Single changes to a nanobody against the RNA-binding protein KhpA

The KhpA target sequence: MKQLLETIAKSLVDCPDEVQVSEVTGEQSIILELKVAPEDMGKVIGKQGRIAKAIRTVIKAAAVKENKRVVVEII

The starting nanobody: EVQLVESGGGLVQPGRSLTLSCAASGFSIRGLVTGWYRQAPGKQRELVAAIIAEYPGYADSVKGRFTISRDNAKNSIYLQMNSLRPEDTALYYCAALSAYAGKDYWGQGTQVTVSS

The site was a mostly helical face of KhpA, with hydrophobic Leu4, Ile8, Leu12, Ile51, Ile55 and Val58 alongside basic Lys43, Lys47, Arg50, Lys53 and Lys60. The nanobody covered it with its three CDR loops and some framework residues. Numbering runs sequentially along each chain, not by an antibody scheme.

All structures and outcomes here were computed, not measured in a lab. Each step made one change to the current lead, which at first was the starting nanobody.

1. Scoring Asp104 to Glu in CDR3 suggested essentially unchanged binding. Asp formed a salt bridge with target Arg50, and the longer Glu kept it while also reaching target Lys47. Either acid apparently served, so the starting design remained the current lead.

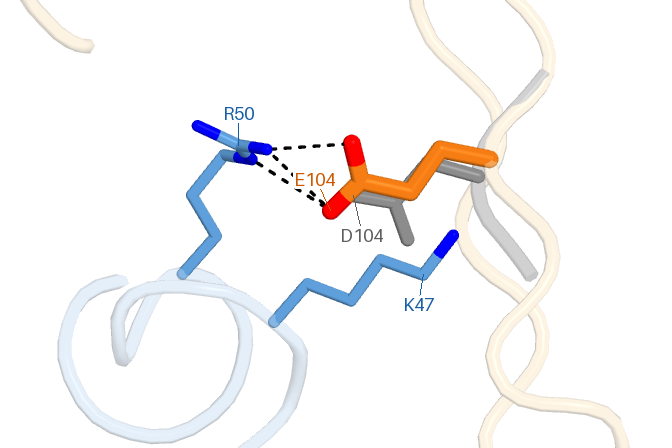
Asp104 to Glu, with the old side chain in gray, the new one in orange, and target Lys47 and Arg50 in blue. Throughout, dashed lines are the polar contacts of just the one model drawn; some don't hold up in repeat predictions, and the text doesn't count them.

2. Changing Ala50 to Gly in CDR2 was predicted to weaken binding. Ala lightly touched target Ala54 and Val58, while Gly only grazed Val58. Binder Val33 also lost target Leu12, and binder Leu47 lost target Lys53. The methyl group may have helped seat the surrounding interface, and Ala stayed.

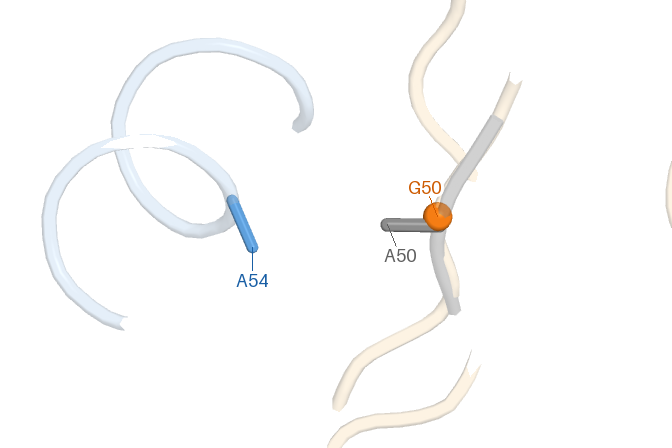
Ala50 to Gly, beside target Ala54.

3. Gly57 to Tyr, also in CDR2, brought a steep decline in predicted binding. Gly lay just against target Thr57, Val58 and Ala61, whereas the Tyr variant could not be placed reliably on the target. There was probably no room for a ring so close to the helix, and the change was dropped.

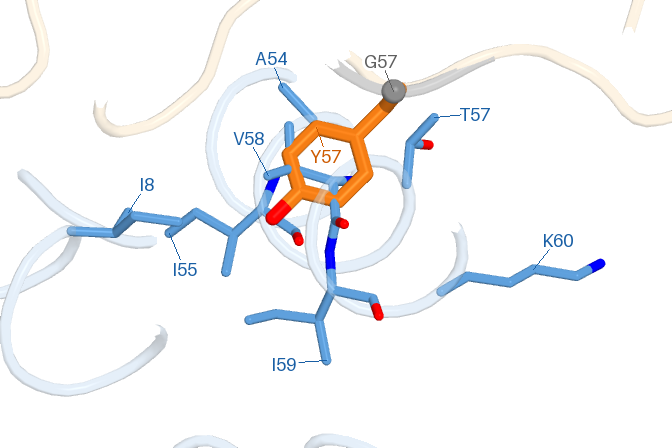
Gly57 to Tyr laid onto the earlier design's pose, with target residues including Ala54, Thr57 and Val58.

4. Ala59 to Gln in CDR2 was flagged as probably neutral for affinity. Both residues only skimmed target Thr57, so the longer polar side chain found nothing new to hold. The current lead kept Ala.

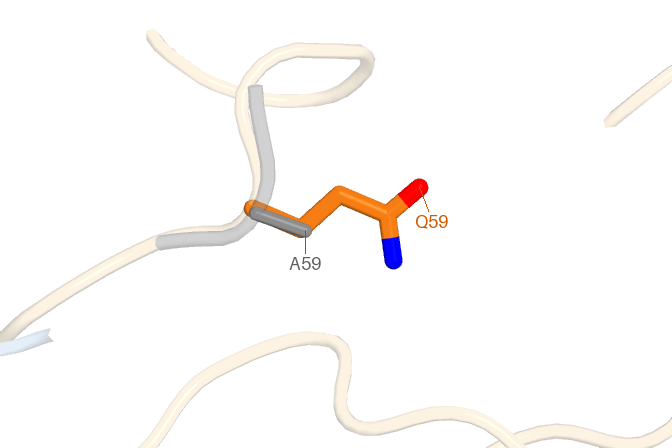
Ala59 to Gln, with no target residue near enough to draw.

5. Modelling Gly31 to Ser in CDR1 suggested about the same binding. Contact with target Ser11 and Leu12 was marginal before and after, and the hydroxyl gained no partner on the target. Gly stayed.

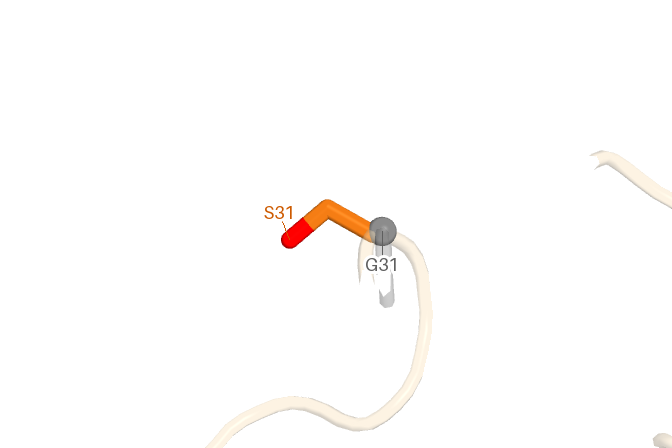
Gly31 to Ser, with no target residue within drawing distance.

6. Changing Ala53 to Ile in CDR2 was expected to make binding tighter. Ala had hardly reached target Ser11, but Ile packed against Thr7, Ile8 and Ser11 on the target's first helix. The larger, branched side chain likely filled space that a methyl left open. This variant became the current lead.

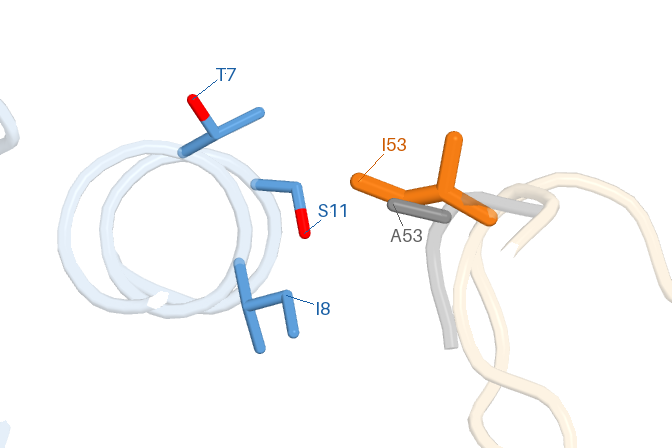
Ala53 to Ile, with target Thr7, Ile8 and Ser11.

7. With Gly102 to Asn in CDR3, the computed outcome was an improvement in binding. Both residues merely brushed target Lys47, so the contacts did not explain the gain. Asn102 was carried forward along with Ile53.

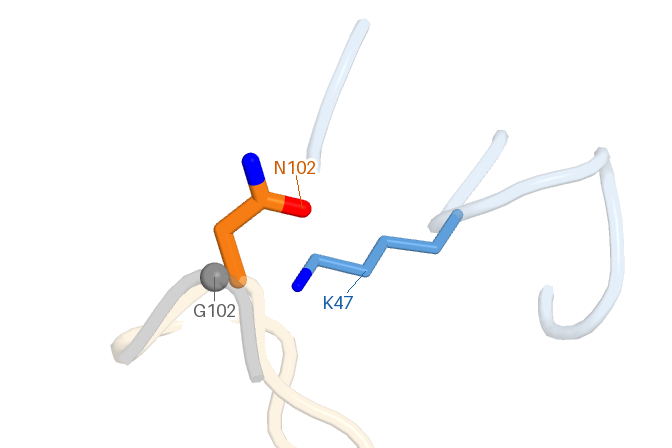
Gly102 to Asn, beside target Lys47.

8. Asp104 to Gln was flagged for a large predicted loss of affinity. The salt bridge to target Arg50 disappeared and the binder shifted, leaving Gln in faint contact with target Ala61 and taking binder Val33 off target Leu12. Since the similarly sized Glu had been tolerated, the missing negative charge was the likely cause. Asp stayed.

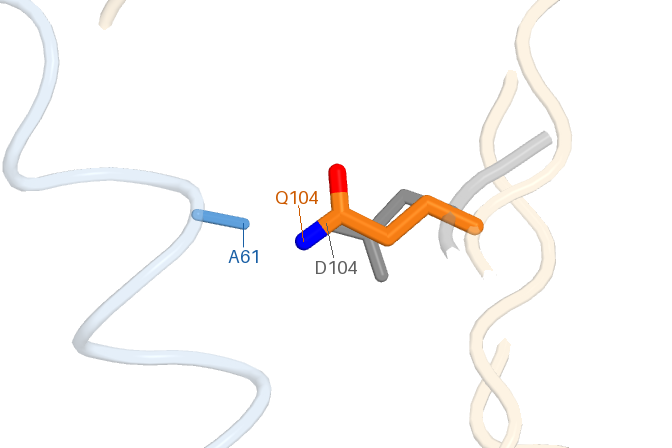
Asp104 to Gln, with the old binder laid onto the new pose and target Ala61 drawn.

9. Scoring Tyr100 to Lys in CDR3 suggested better binding. Tyr had only grazed target Asp14, while Lys lay against target Leu12 and Val13. Binder Asn102 also gained a backbone hydrogen bond to target Lys47. The new Lys formed no salt bridge, so the benefit plausibly came from its flexible hydrocarbon stem and a better-seated loop. Lys100 joined the current lead.

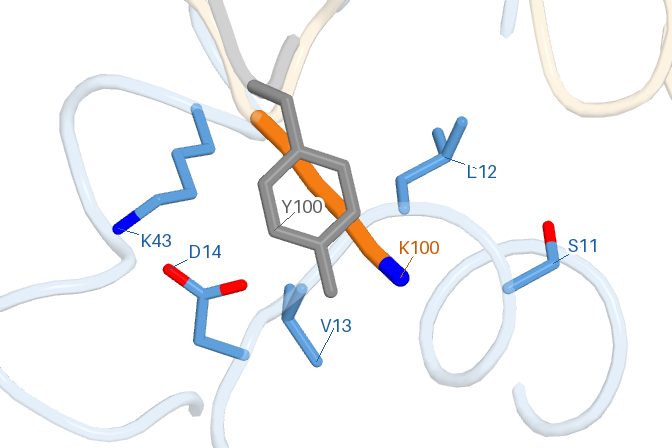
Tyr100 to Lys, with target residues including Leu12, Val13 and Asp14.

10. Changing Lys103 to Pro in CDR3 was predicted to make binding weaker. Either residue had little contact with target Lys47, but the neighbors were affected. Binder Lys100 gained a salt bridge to target Asp14 while losing target Leu12, and binder Asn102 lost its hydrogen bond and packing with target Lys47. Proline's constrained backbone probably reshaped the loop at a cost the new bridge could not repay, and Lys stayed.

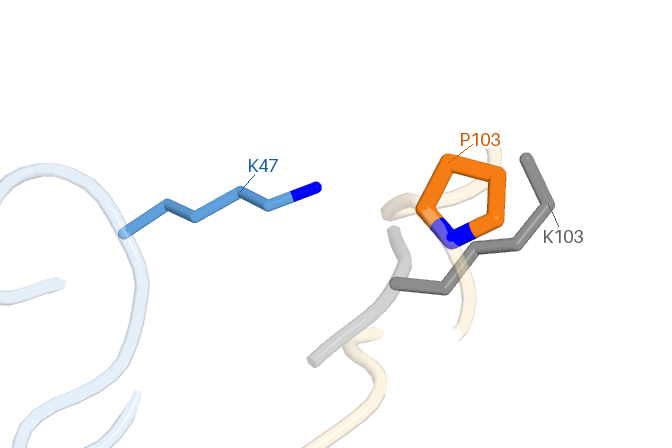
Lys103 to Pro, beside target Lys47.

11. Ala99 to Tyr in CDR3 led to a decline in modelled binding. Ala sat against target Leu12 and Lys43, whereas Tyr met target Gly42 and Lys43. Again binder Lys100 came off target Leu12, and binder Asn102 lost its hold on target Lys47. The ring seemed too bulky for the loop to sit as before, so Ala was retained.

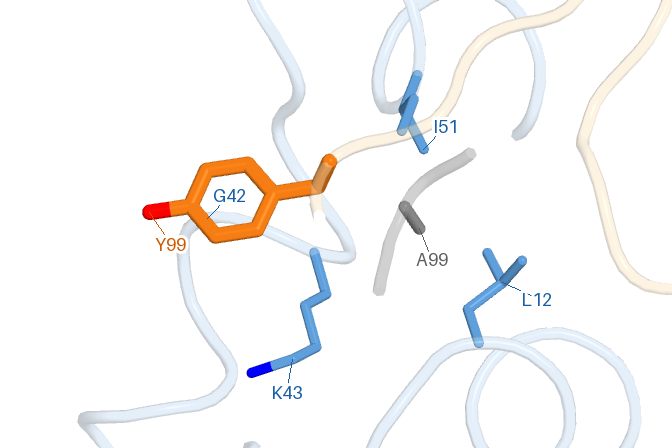
Ala99 to Tyr, with target Leu12, Gly42, Lys43 and Ile51.

12. Tyr55 to Trp in CDR2 registered as making little difference to predicted affinity. Trp kept the contact with target Leu4 and extended to target Thr7 and Ile8. Binder Ile53 already covered those residues, which may be why the extra reach did not pay. The current lead kept Tyr.

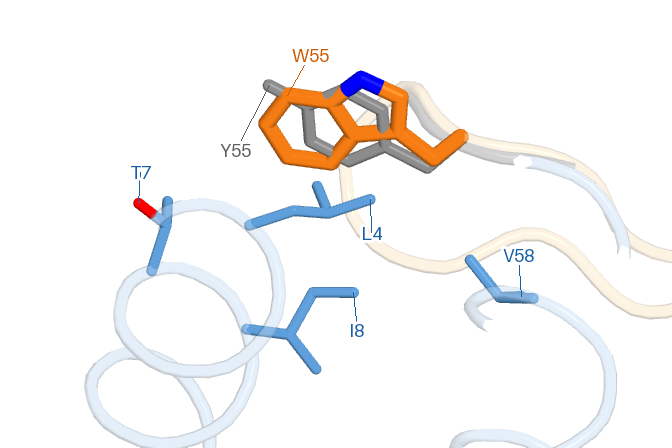
Tyr55 to Trp, with target Leu4, Thr7, Ile8 and Val58.

13. Modelling the reversal, Asn102 to Gly, suggested roughly unchanged binding. Packing against target Lys47 went away, but the backbone hydrogen bond to it survived. The Asn side chain thus seemed dispensable once Lys100 was present, despite its gain in step 7. With no advantage in reverting, Asn stayed.

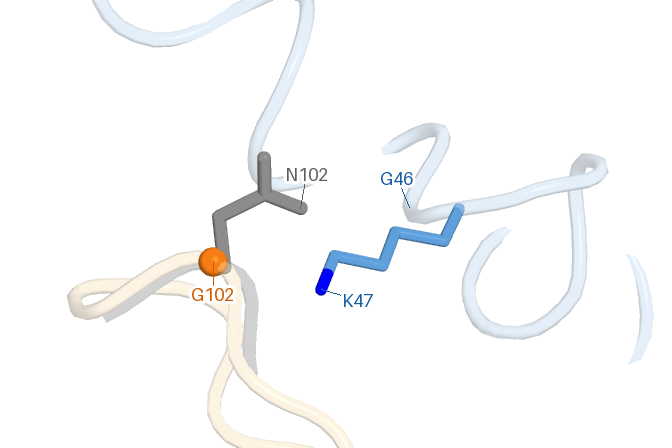
Asn102 to Gly, with target Gly46 and Lys47.

14. Changing Pro56 to Leu in CDR2 was expected to leave binding much the same. Both residues stayed at the fringe of target Val58 and Ala61. Binder Val33 lost its packing with target Leu12, as did binder Ala50 with target Ala54, without an evident penalty. Pro was kept.

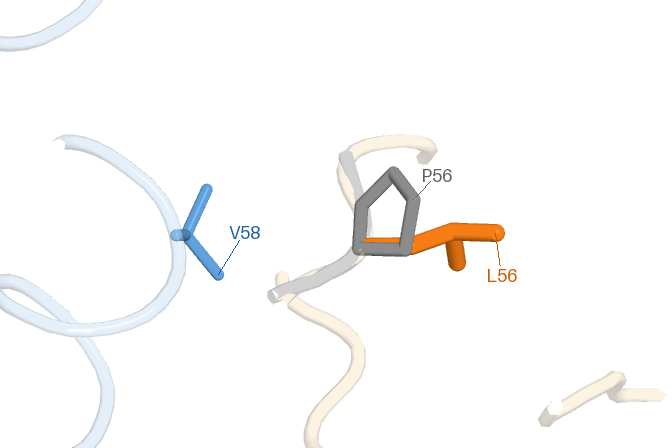
Pro56 to Leu, beside target Val58.

15. For Gly57 to Ser, the predicted outcome was a sharp drop in binding. Ser pressed against target Thr57 and Val58, and binder Asp104 picked up target Lys47. However, binder Leu47 lost target Lys53 and Thr57, and binder Val33 lost target Leu12. Even a small side chain here appeared to wedge other parts of the interface apart. Gly stayed.

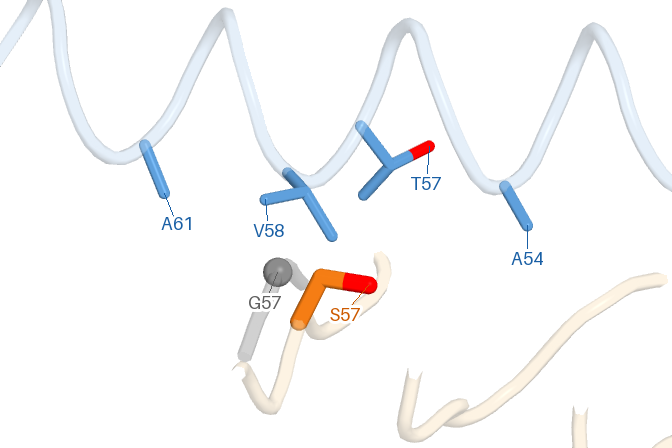
Gly57 to Ser, with target Ala54, Thr57, Val58 and Ala61.

16. Leu97 to Phe in CDR3 was flagged as neutral for predicted affinity. Phe rested against target Arg50 and Ile51 just as Leu had, suggesting room for a ring but no reward for one. The current lead was unchanged.

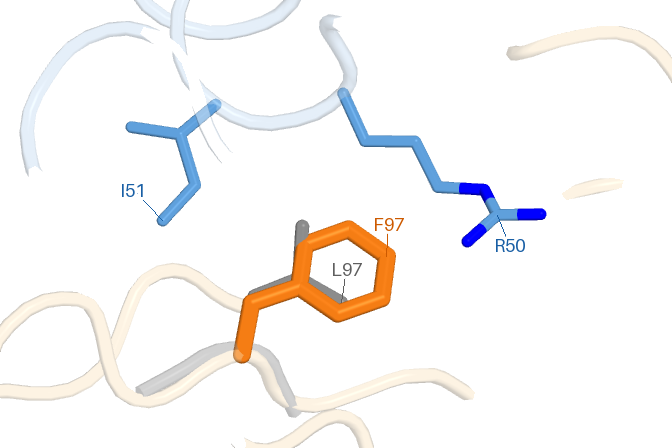
Leu97 to Phe, with target Arg50 and Ile51.

17. Scoring Leu97 to Asp suggested no real change in binding. Asp kept contact with target Arg50 and Ile51 and added a salt bridge to that Arg. Binder Asp104 also gained a salt bridge to target Lys47 and packing with target Arg50. The cost of stripping water from a carboxylate may have cancelled these gains, and Leu stayed.

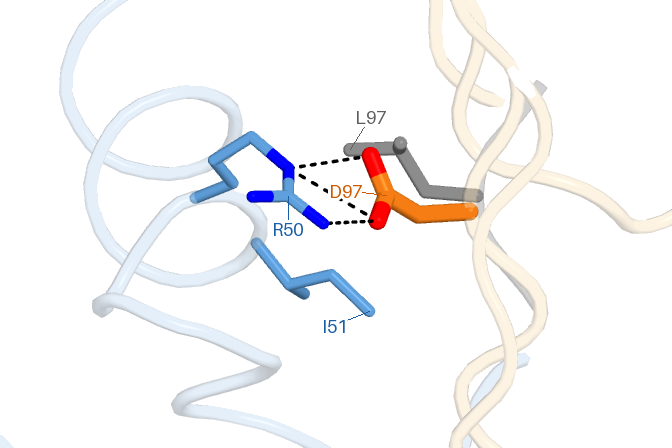
Leu97 to Asp, with target Arg50 and Ile51.

18. Changing Gly57 to Ile was predicted to make binding far weaker. Where Gly had skimmed the helix, Ile found no stable contact and the binder moved. Binder Val33 lost target Leu12 and Ile51, and binder Leu47 lost target Lys53. Taken with Tyr and Ser, this pointed to a gap too tight for a side chain, or a backbone shape that needed Gly. The change was dropped.

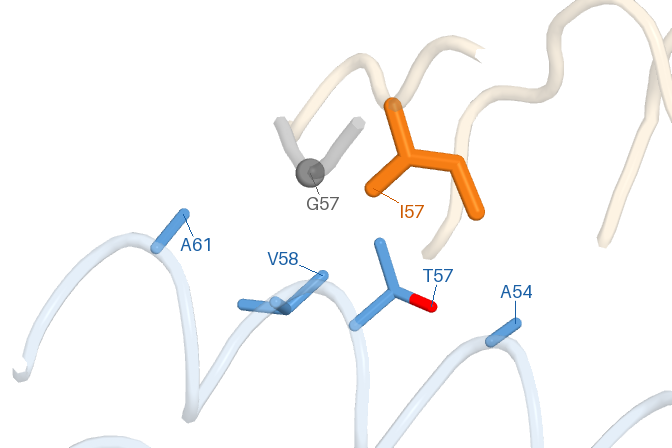
Gly57 to Ile, with target Ala54, Thr57, Val58 and Ala61.

The best design overall carried Ala53 to Ile, Tyr100 to Lys and Gly102 to Asn. It was predicted to bind far better than the start, with a confidently modelled interface.

Its sequence: EVQLVESGGGLVQPGRSLTLSCAASGFSIRGLVTGWYRQAPGKQRELVAAIIIEYPGYADSVKGRFTISRDNAKNSIYLQMNSLRPEDTALYYCAALSAKANKDYWGQGTQVTVSS

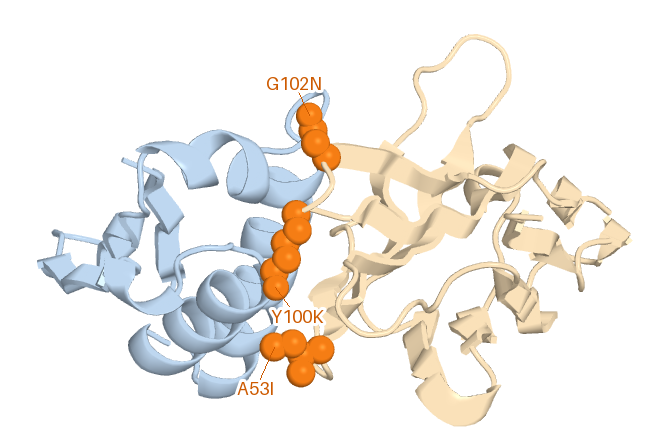
The final complex, with the target in pale blue, the binder in pale orange, and the side chains that differ from the start as orange spheres.

Against KhpA, the predictions favored a hydrophobic center with acidic partners for nearby basic residues. Binder Ile52 covered target Ile8, Ala54, Ile55 and Val58, and binder Val33 spanned target Leu12 and Ile51. A branched hydrophobe at binder position 53 and an aromatic at 55 suited the target's first helix. Binder Asp60 paired with target Lys60, and an acid at binder position 104, either Asp or Glu, paired with target Arg50. The binder's framework Leu47 and Trp106 added packing, though like its Val33, Ile52 and Asp60 they were never varied.

In CDR3, the predictions favored a small Ala at 99 and Lys over Tyr at 100, with a backbone hydrogen bond from 102 to target Lys47. Binder position 97 accepted Leu, Phe or Asp. The changes to avoid in the binder were, above all, adding a side chain at Gly57 or removing the charge at 104, followed by bulk at 99, Pro at 103 and loss of the Ala50 methyl. Extra contacts alone did not reliably improve predicted binding, especially when they displaced existing ones.